Sixteen rounds of edits to a minibinder for tRNA adenosine deaminase

The target is tRNA adenosine deaminase from Corynebacterium, possibly a single domain of it.

Target sequence: MQTHARRPAKIRNMSNTDSFDTIAVVATSTEHGWALRELPDDATDSLESLVDHLRSERAEGAVLGLVCIEDSWCAIVRPVPGGVGILMSDATAAIDDYLATDMLDELDVDTPTEEEADEADENDTPWPEGEFDMLEDLGVSEQLLTVVFDDPEYYPAEQLICVAEELGFDEELSDLLDANLPDDEDDDD

Starting binder sequence: VKYDYTPEELQREIEEYGGAETYLELEAIVKRYGYEALTPEQREAYEKLDELYEAVRAWRAAR

Co-folded model of the target and the binder:
Amino acid sequence: MQTHARRPAKIRNMSNTDSFDTIAVVATSTEHGWALRELPDDATDSLESLVDHLRSERAEGAVLGLVCIEDSWCAIVRPVPGGVGILMSDATAAIDDYLATDMLDELDVDTPTEEEADEADENDTPWPEGEFDMLEDLGVSEQLLTVVFDDPEYYPAEQLICVAEELGFDEELSDLLDANLPDDEDDDD
Amino acid sequence: VKYDYTPEELQREIEEYGGAETYLELEAIVKRYGYEALTPEQREAYEKLDELYEAVRAWRAAR
């Protein structure tokens, strides 16, 4: 059994901010690239809440929700006309995570049993679930998403950064996930 | 036309060829400079990893 014991971070740690907790980010495509913004804490309460936040963006191009749940799992969520595209890194998260359960329900996929999850964990077998072709029109192939999400050595944040690199916003995403970059110096024009 | 891999065998084969990190590096070269920019050894690894990850998708679909 492999566990990563990461200390949860307080959202407003005034003295020291050097860890992840749970974060949702919206990335919006523009003519000049991608714009990233952290979503409010309630965005991860449910899939409905997340999708409502994403659809509220006034974007001319694609809108992507990037969710990182501690060091446990992540997901990419994309509202489209008539539906929502979803790819999650670990379907076994739905055993004890309501957001993951919402996502499997949307995908019409049964939650893995605890027995199946234990066996996958013992064999270090990833269990991604969803639509691996959801980013094809943006230049990220189904094979590339398979490669990223089938690797048991990646942490959830690293998987999101790999996808962000293919889309061109990995540096901005990394900054948001690190929480304490850049420095607190005054902004320059 | 799929190979008869167990999940454990598939994961081991992928690791022997360098896994995701290797595949992503080679794919980036192909995307930027074209397939012919790969050395013969890189091309062999890329083709093998591509086949292995396609088998991953086949296993997932048959589940």

Every structure, contact and ranking described here was computed by a model, and none of it has been measured in a laboratory.

1. The first candidate changed two acidic residues of the binder, Glu21 to Arg on helix 2 and Asp50 to Asn on helix 3. It ranked higher than its parent, the starting design, and became the new parent. Residue 21 only grazed target Tyr154, before and after. Asn50 kept both of Asp50's hydrogen bonds to target Gln143, one from the backbone and one from the side chain, while binder Tyr23 stopped packing on Gln143. The contacts therefore don't explain the gain. One possible reason is that the target is rich in acidic residues, and both edits removed negative charge from the binder.

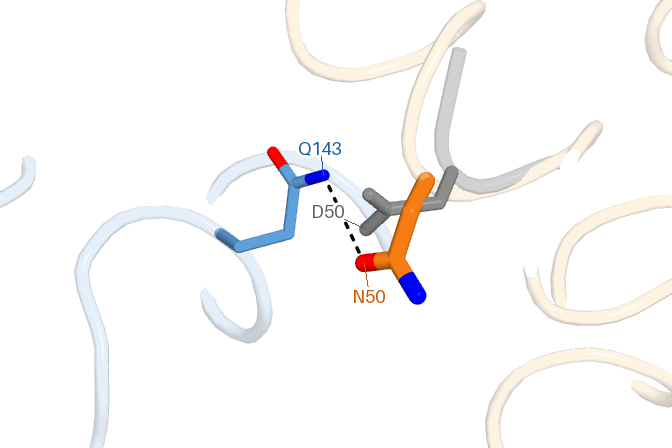
Asp50 to Asn beside target Gln143, with the old side chain in gray, the new one in orange and the target's residues in blue. Only one of the repeated predictions is pictured each time, with dashes for its possible hydrogen bonds; the discussion ignores those that don't recur across predictions.

2. The next candidate made three edits on helix 3: Glu54 to Tyr, Arg57 to Ser and Arg60 to Ile. The calculation strongly disfavored it, so the parent stayed. Arg57 had packed on target Glu142 and Thr146, with a salt bridge to Glu142 and a hydrogen bond to Gln143. Arg60 had packed on Phe132 and paired with Asp150, while Glu54 made only slight contact with Gln143. None of the three replacements held a steady contact, and the whole binder shifted on the target. Uncharged Ile60 could not replace the salt bridge to Asp150, which may be part of the cost.

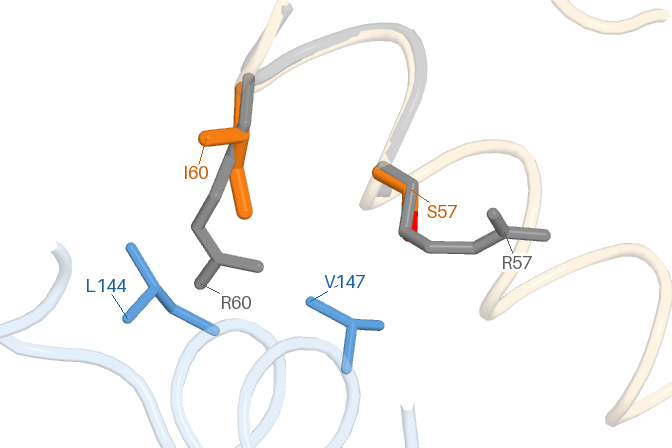
Arg60 to Ile and Arg57 to Ser near target Leu144 and Val147, with the old binder laid onto the new pose.

3. Helix 3 was edited again, with Asn50 to Leu, Glu54 to Gln and Arg57 to Gln. This candidate ranked far lower, and the parent was kept. Leu50 packed on target Gln143 but lost both hydrogen bonds to it. Gln57 still packed on Glu142 and Thr146 and kept its hydrogen bond to Gln143, but not the salt bridge to Glu142. Residue 54 touched Gln143 lightly either way, and binder Leu24 no longer packed on Val148. A likely contributor is that the side chain of Leu cannot form hydrogen bonds, which suits polar Gln143 poorly.

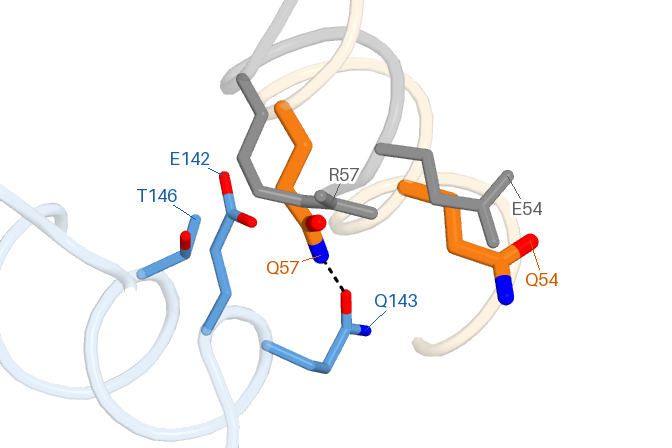
Arg57 to Gln and Glu54 to Gln beside target Glu142, Gln143 and Thr146.

4. Two aromatic side chains came next on helix 3, Tyr53 to Phe and Arg57 to Tyr. The modelled interaction got much weaker, and the parent was unchanged. In the parent, Tyr53 packed on target Val147, and Arg57 held Glu142, Thr146 and Gln143 as before. The model could not place this candidate with confidence, so its new contacts can't be read. Nothing here shows which edit did the harm.

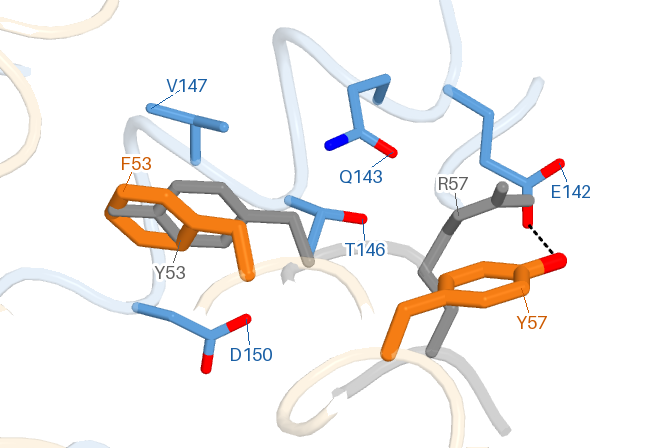
Arg57 to Tyr and Tyr53 to Phe near target Glu142, Gln143, Thr146, Val147 and Asp150.

5. This candidate combined Lys2 to Pro in the leading loop, Gln11 to Arg on helix 1 and Glu27 to Asn on helix 2. It was favored by the calculation and became the new parent. Residue 2 touched nothing on the target, and residue 27 made the same light contact with Leu144 throughout. The visible change was at position 11. Gln11 had only brushed Pro152, whereas Arg11 packed on Pro126, Asp150 and Pro152, formed a salt bridge with Asp150 and hydrogen-bonded to its backbone. Binder Tyr53 also gained packing on Asp150. A positive charge plausibly suits this acidic spot, though the three edits were not tested apart.

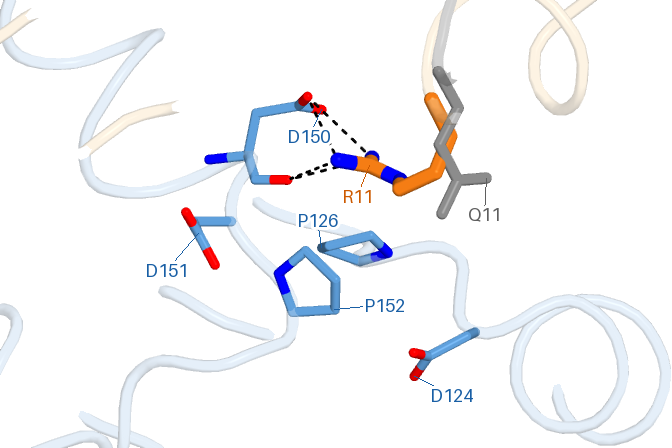
Gln11 to Arg near target Asp124, Pro126, Asp150, Asp151 and Pro152.

6. Three arginines were replaced together: Arg11 to Ala on helix 1, Arg57 to Tyr on helix 3 and Arg63 to Gln in the final loop. The result ranked far below the parent, which stayed in place. Ala11 lost every contact around Asp150. Tyr57 packed only on target Glu142, and Gln63 lost Arg63's salt bridge with Glu129. Neither Ala nor Gln carries a charge to pair with those acids, which probably contributed.

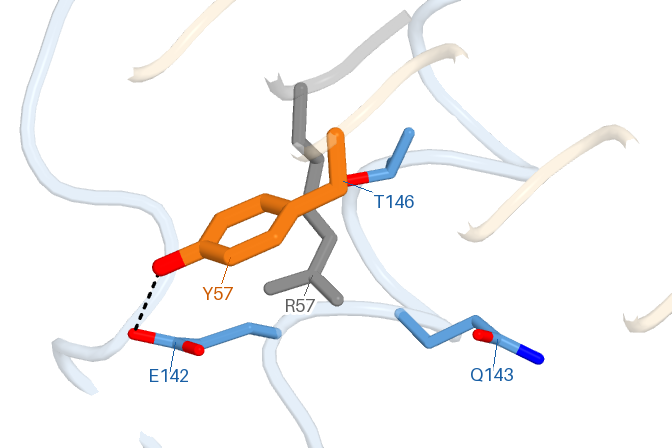
Arg57 to Tyr beside target Glu142, Gln143 and Thr146.

7. Here Glu8 on helix 1 became Tyr and Asn27 on helix 2 became Ile. The candidate was heavily disfavored, and the parent carried on. Glu8 had lightly touched target Asn123, and Tyr8 held no steady contact. Residue 27 merely traded a light touch on Leu144 for one on Gln143. Helix 3 lost more: Asn50's backbone hydrogen bond to Gln143, Val56's packing on Thr146 and Arg57's hydrogen bond to Gln143. Both edits added bulk without firm contact, but which one disturbed helix 3 is unclear.

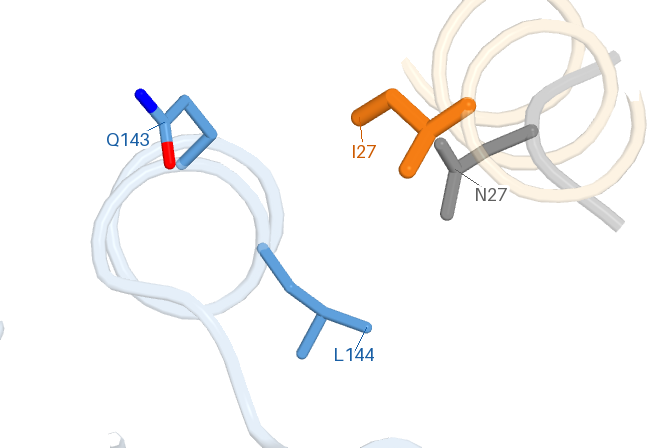
Asn27 to Ile near target Gln143 and Leu144.

8. The edits were Leu24 to Ile and Asn27 to Ile on helix 2, with Asn50 to Gln on helix 3. The modelled interaction was far weaker, so the parent remained. There, Leu24 packed on target Leu144, Val147 and Val148, and Asn50 hydrogen-bonded to Gln143 through both backbone and side chain. The model settled on no reliable placement for the new candidate. The contacts therefore can't explain the drop, even though each swap looks modest in size.

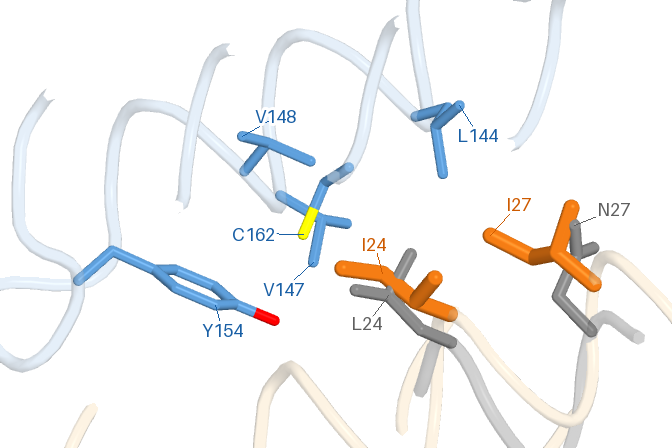
Leu24 to Ile and Asn27 to Ile near target Leu144, Val147, Val148, Tyr154 and Cys162.

9. Glu8 to Gln and Arg11 to Ile on helix 1 were joined by Arg63 to Lys in the final loop. This combination fell far below the parent and was dropped. Gln8 lightly touched target Asn123 and Thr125. Ile11 packed on Thr125 but gave up the salt bridge and hydrogen bond to Asp150. Lys63 kept its positive charge, yet lost the salt bridge with Glu129 and only grazed Trp127. Ala20 gained a backbone hydrogen bond to Asp151, while Tyr53 lost its packing on Asp150. Ile's lack of charge is a plausible problem beside Asp150.

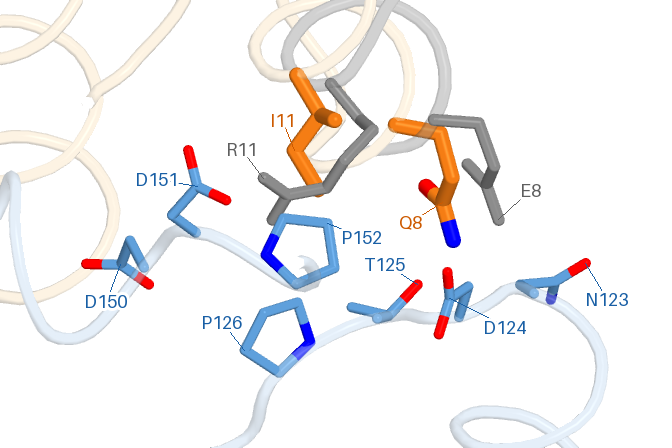
Arg11 to Ile and Glu8 to Gln near target Asn123, Asp124, Thr125, Pro126, Asp150, Asp151 and Pro152.

10. Two packing residues changed, Leu24 to Phe on helix 2 and Tyr53 to Thr on helix 3. The candidate ranked far lower, leaving the parent as it was. Leu24 had packed on target Leu144, Val147 and Val148, and Tyr53 on Val147 and Asp150. No trustworthy pose came out for the edited binder. Phe is larger than Leu and Thr smaller than Tyr, so either could have spoiled the packing, but the model doesn't show which.

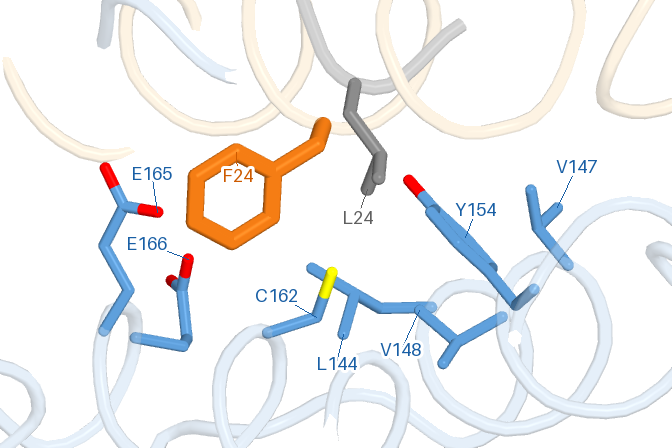
Leu24 to Phe near target Leu144, Val147, Val148, Tyr154, Cys162, Glu165 and Glu166.

11. Ile14 to Leu on helix 1 was paired with Tyr23 to Ile on helix 2. The calculation disfavored the pair by a wide margin, and the parent held. Residue 14 lightly touched target Asp150 in both versions, and residue 23 packed on Val147 in both. Elsewhere, Arg11 lost its packing on Pro152 and Arg57 its hydrogen bond to Gln143. These small changes don't account for so large a drop.

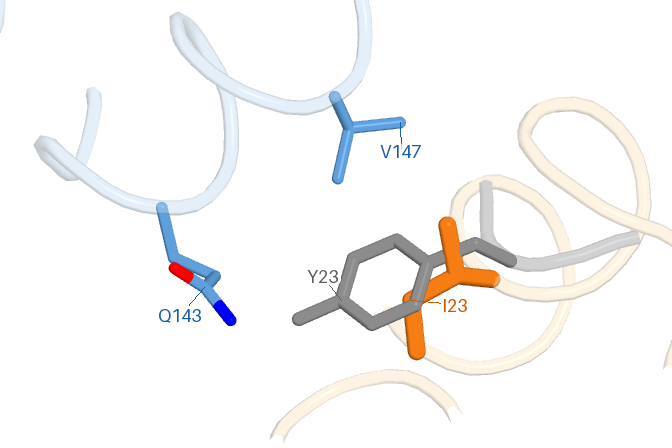
Tyr23 to Ile beside target Gln143 and Val147.

12. The edits were Arg11 to Asn on helix 1 and Glu54 to Ala on helix 3. The candidate ranked lower, though not drastically so, and the parent stayed. Asn11 only skimmed target Asp150, losing the salt bridge, the hydrogen bond and the packing on Pro126 and Pro152. Residue 54 kept its slight contact with Gln143, and Tyr53 lost its packing on Asp150. Asn is shorter than Arg and uncharged, which fits the lost contacts, but the two edits were not separated.

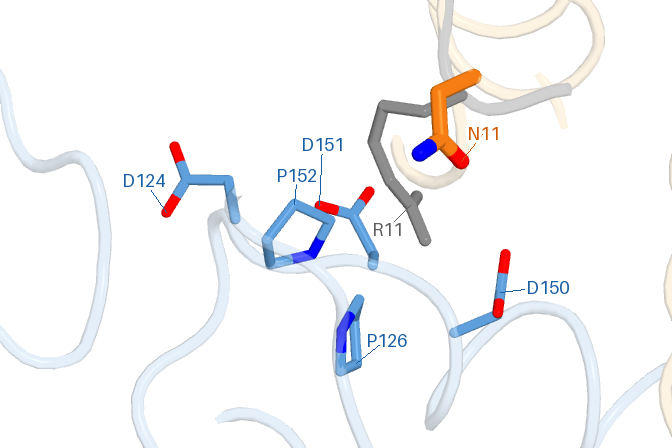
Arg11 to Asn near target Asp124, Pro126, Asp150, Asp151 and Pro152.

13. Neighbors on helix 3 changed together, Tyr53 to Val and Glu54 to Asn. The modelled interaction got weaker, and the edits were not kept. Val53 packed on target Gln143, Thr146 and Val147 but no longer on Asp150, and Asn54 gained a hydrogen bond to Gln143. Tyr23 added packing on Gln143 and Leu144, and Asn27 a hydrogen bond to Glu166. Against that, Asn50 lost both hydrogen bonds to Gln143, and Leu24 its packing on Val147. With gains and losses this mixed, the contacts give no clear reason.

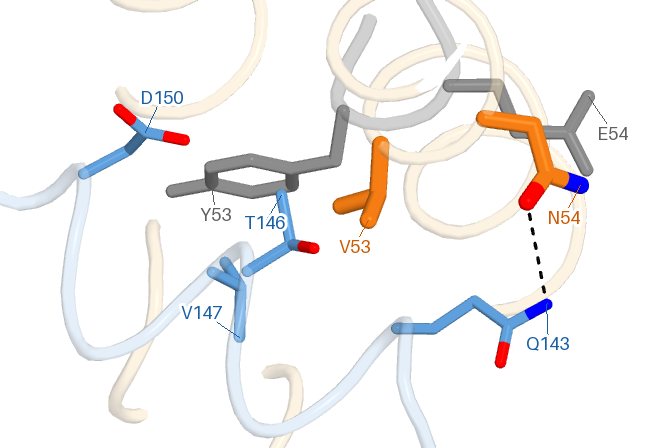
Tyr53 to Val and Glu54 to Asn near target Gln143, Thr146, Val147 and Asp150.

14. This candidate changed Val1 to Pro in the leading loop, and Arg43 to Gln and Arg57 to Ile on helix 3. It ranked higher and became the parent. Residues 1 and 43 touched nothing on the target before or after. Ile57 gave up Arg57's salt bridge with Glu142 and hydrogen bond to Gln143, but packed on Glu142, Gln143 and Thr146. Ala20 gained a backbone hydrogen bond to Asp151, Tyr23 a hydrogen bond to Gln143, and Tyr53 packing on Gln143. Arg11 lost its salt bridge with Asp150 and its packing on Pro152, and Asn50 its backbone hydrogen bond. Nonpolar packing at 57 may make up for the lost charge pair, though the edits came as a set.

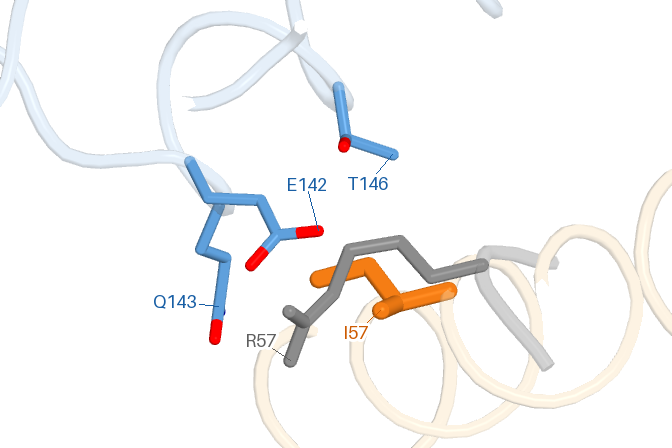
Arg57 to Ile beside target Glu142, Gln143 and Thr146.

15. Arg11 to Met on helix 1 was tried with Glu25 to Asn on helix 2. The candidate dropped far below the parent and was set aside. Arg11 now made only light contact with target Asp124, Thr125, Pro126 and Pro152, and Met11 just grazed Asp150. Residue 25 met nothing in either version. Arg60 exchanged its salt bridge with Glu142 for one with Asp150 and lost a hydrogen bond to Thr146. Losing a positive charge near acidic residues may have hurt, but these contacts hardly explain the size of the fall.

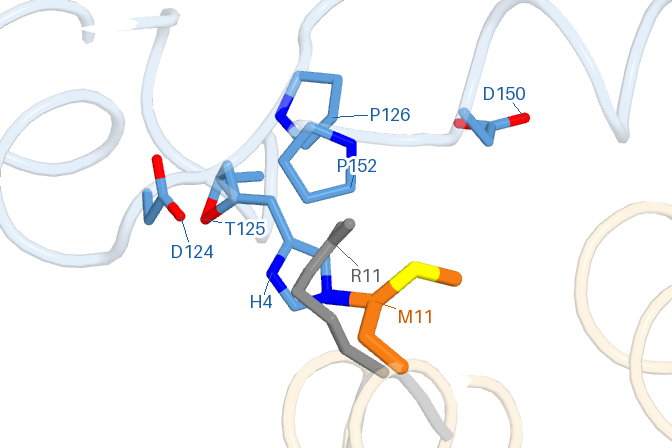
Arg11 to Met near target His4, Asp124, Thr125, Pro126, Asp150 and Pro152.

16. The last candidate altered helix 2, with Ala20 to Phe and Leu24 to Ile. It was strongly disfavored, and the parent was retained. Ala20 had packed on target Val147, Asp151 and Tyr154 and made a backbone hydrogen bond to Asp151. Leu24 had packed on Leu144, Val147, Val148 and Cys162. The edited binder had no dependable predicted pose. Phe may simply be too large where Ala sat close to the target, but the effects of the two edits can't be divided.

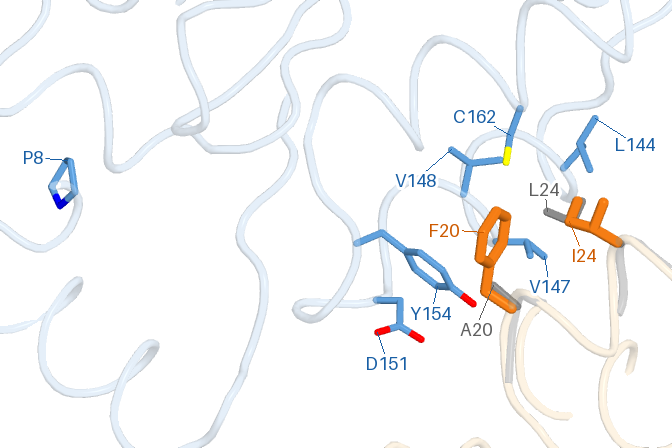
Ala20 to Phe and Leu24 to Ile near target Pro8, Leu144, Val147, Val148, Asp151, Tyr154 and Cys162.

The best design overall is the candidate from trial 14, which the calculation ranks far above the starting binder. It carries Val1 to Pro, Lys2 to Pro, Gln11 to Arg, Glu21 to Arg, Glu27 to Asn, Arg43 to Gln, Asp50 to Asn and Arg57 to Ile.

Final binder sequence: PPYDYTPEELRREIEEYGGARTYLELNAIVKRYGYEALTPEQQEAYEKLNELYEAVIAWRAAR

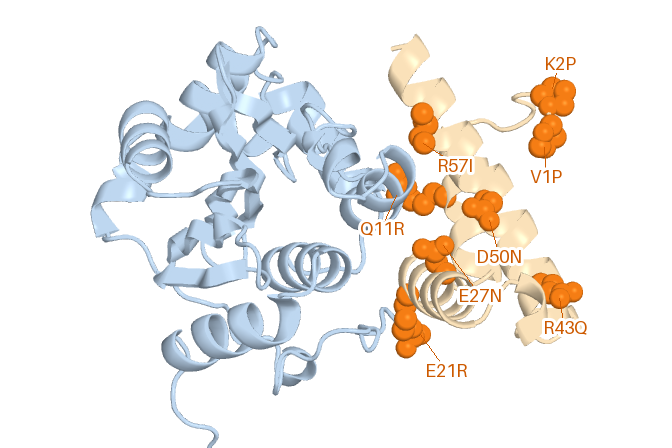
The whole final complex, with the target in pale blue, the binder in pale orange and the side chains that differ from the start as orange spheres.

What this target wants from a binder

The predictions favor a binder that lays helices 2 and 3 against the target's stretch from Glu142 to Tyr154. On helix 2, they favor a small residue at 20, Tyr at 23 and Leu at 24, packing around Val147. On helix 3, Tyr53 and Val56 extend that packing, and Asn50 supplies a hydrogen bond to Gln143. Every replacement tried at 20, 23, 24 and 53 ranked lower, though always alongside another edit.

Position 57 is subtler. Ser, Gln and Tyr there all appeared in lower-ranked candidates, while Ile, packing on three target residues, appeared in a higher-ranked one. A salt bridge at 57 thus seems replaceable by good nonpolar packing.

Positive charge suits the acidic surroundings. Lys31 pairs with Glu166 and Arg60 with Glu142, and Arg11 looks worth keeping even with light contact, since Ala, Ile, Asn and Met all came with lower rankings. What to avoid, as far as the predictions go, is uncharged residues at 11 and 60, bulk at 20, Ile at 27, and even conservative swaps at 24. Because edits always came in groups, these are leanings to test one at a time, not settled rules.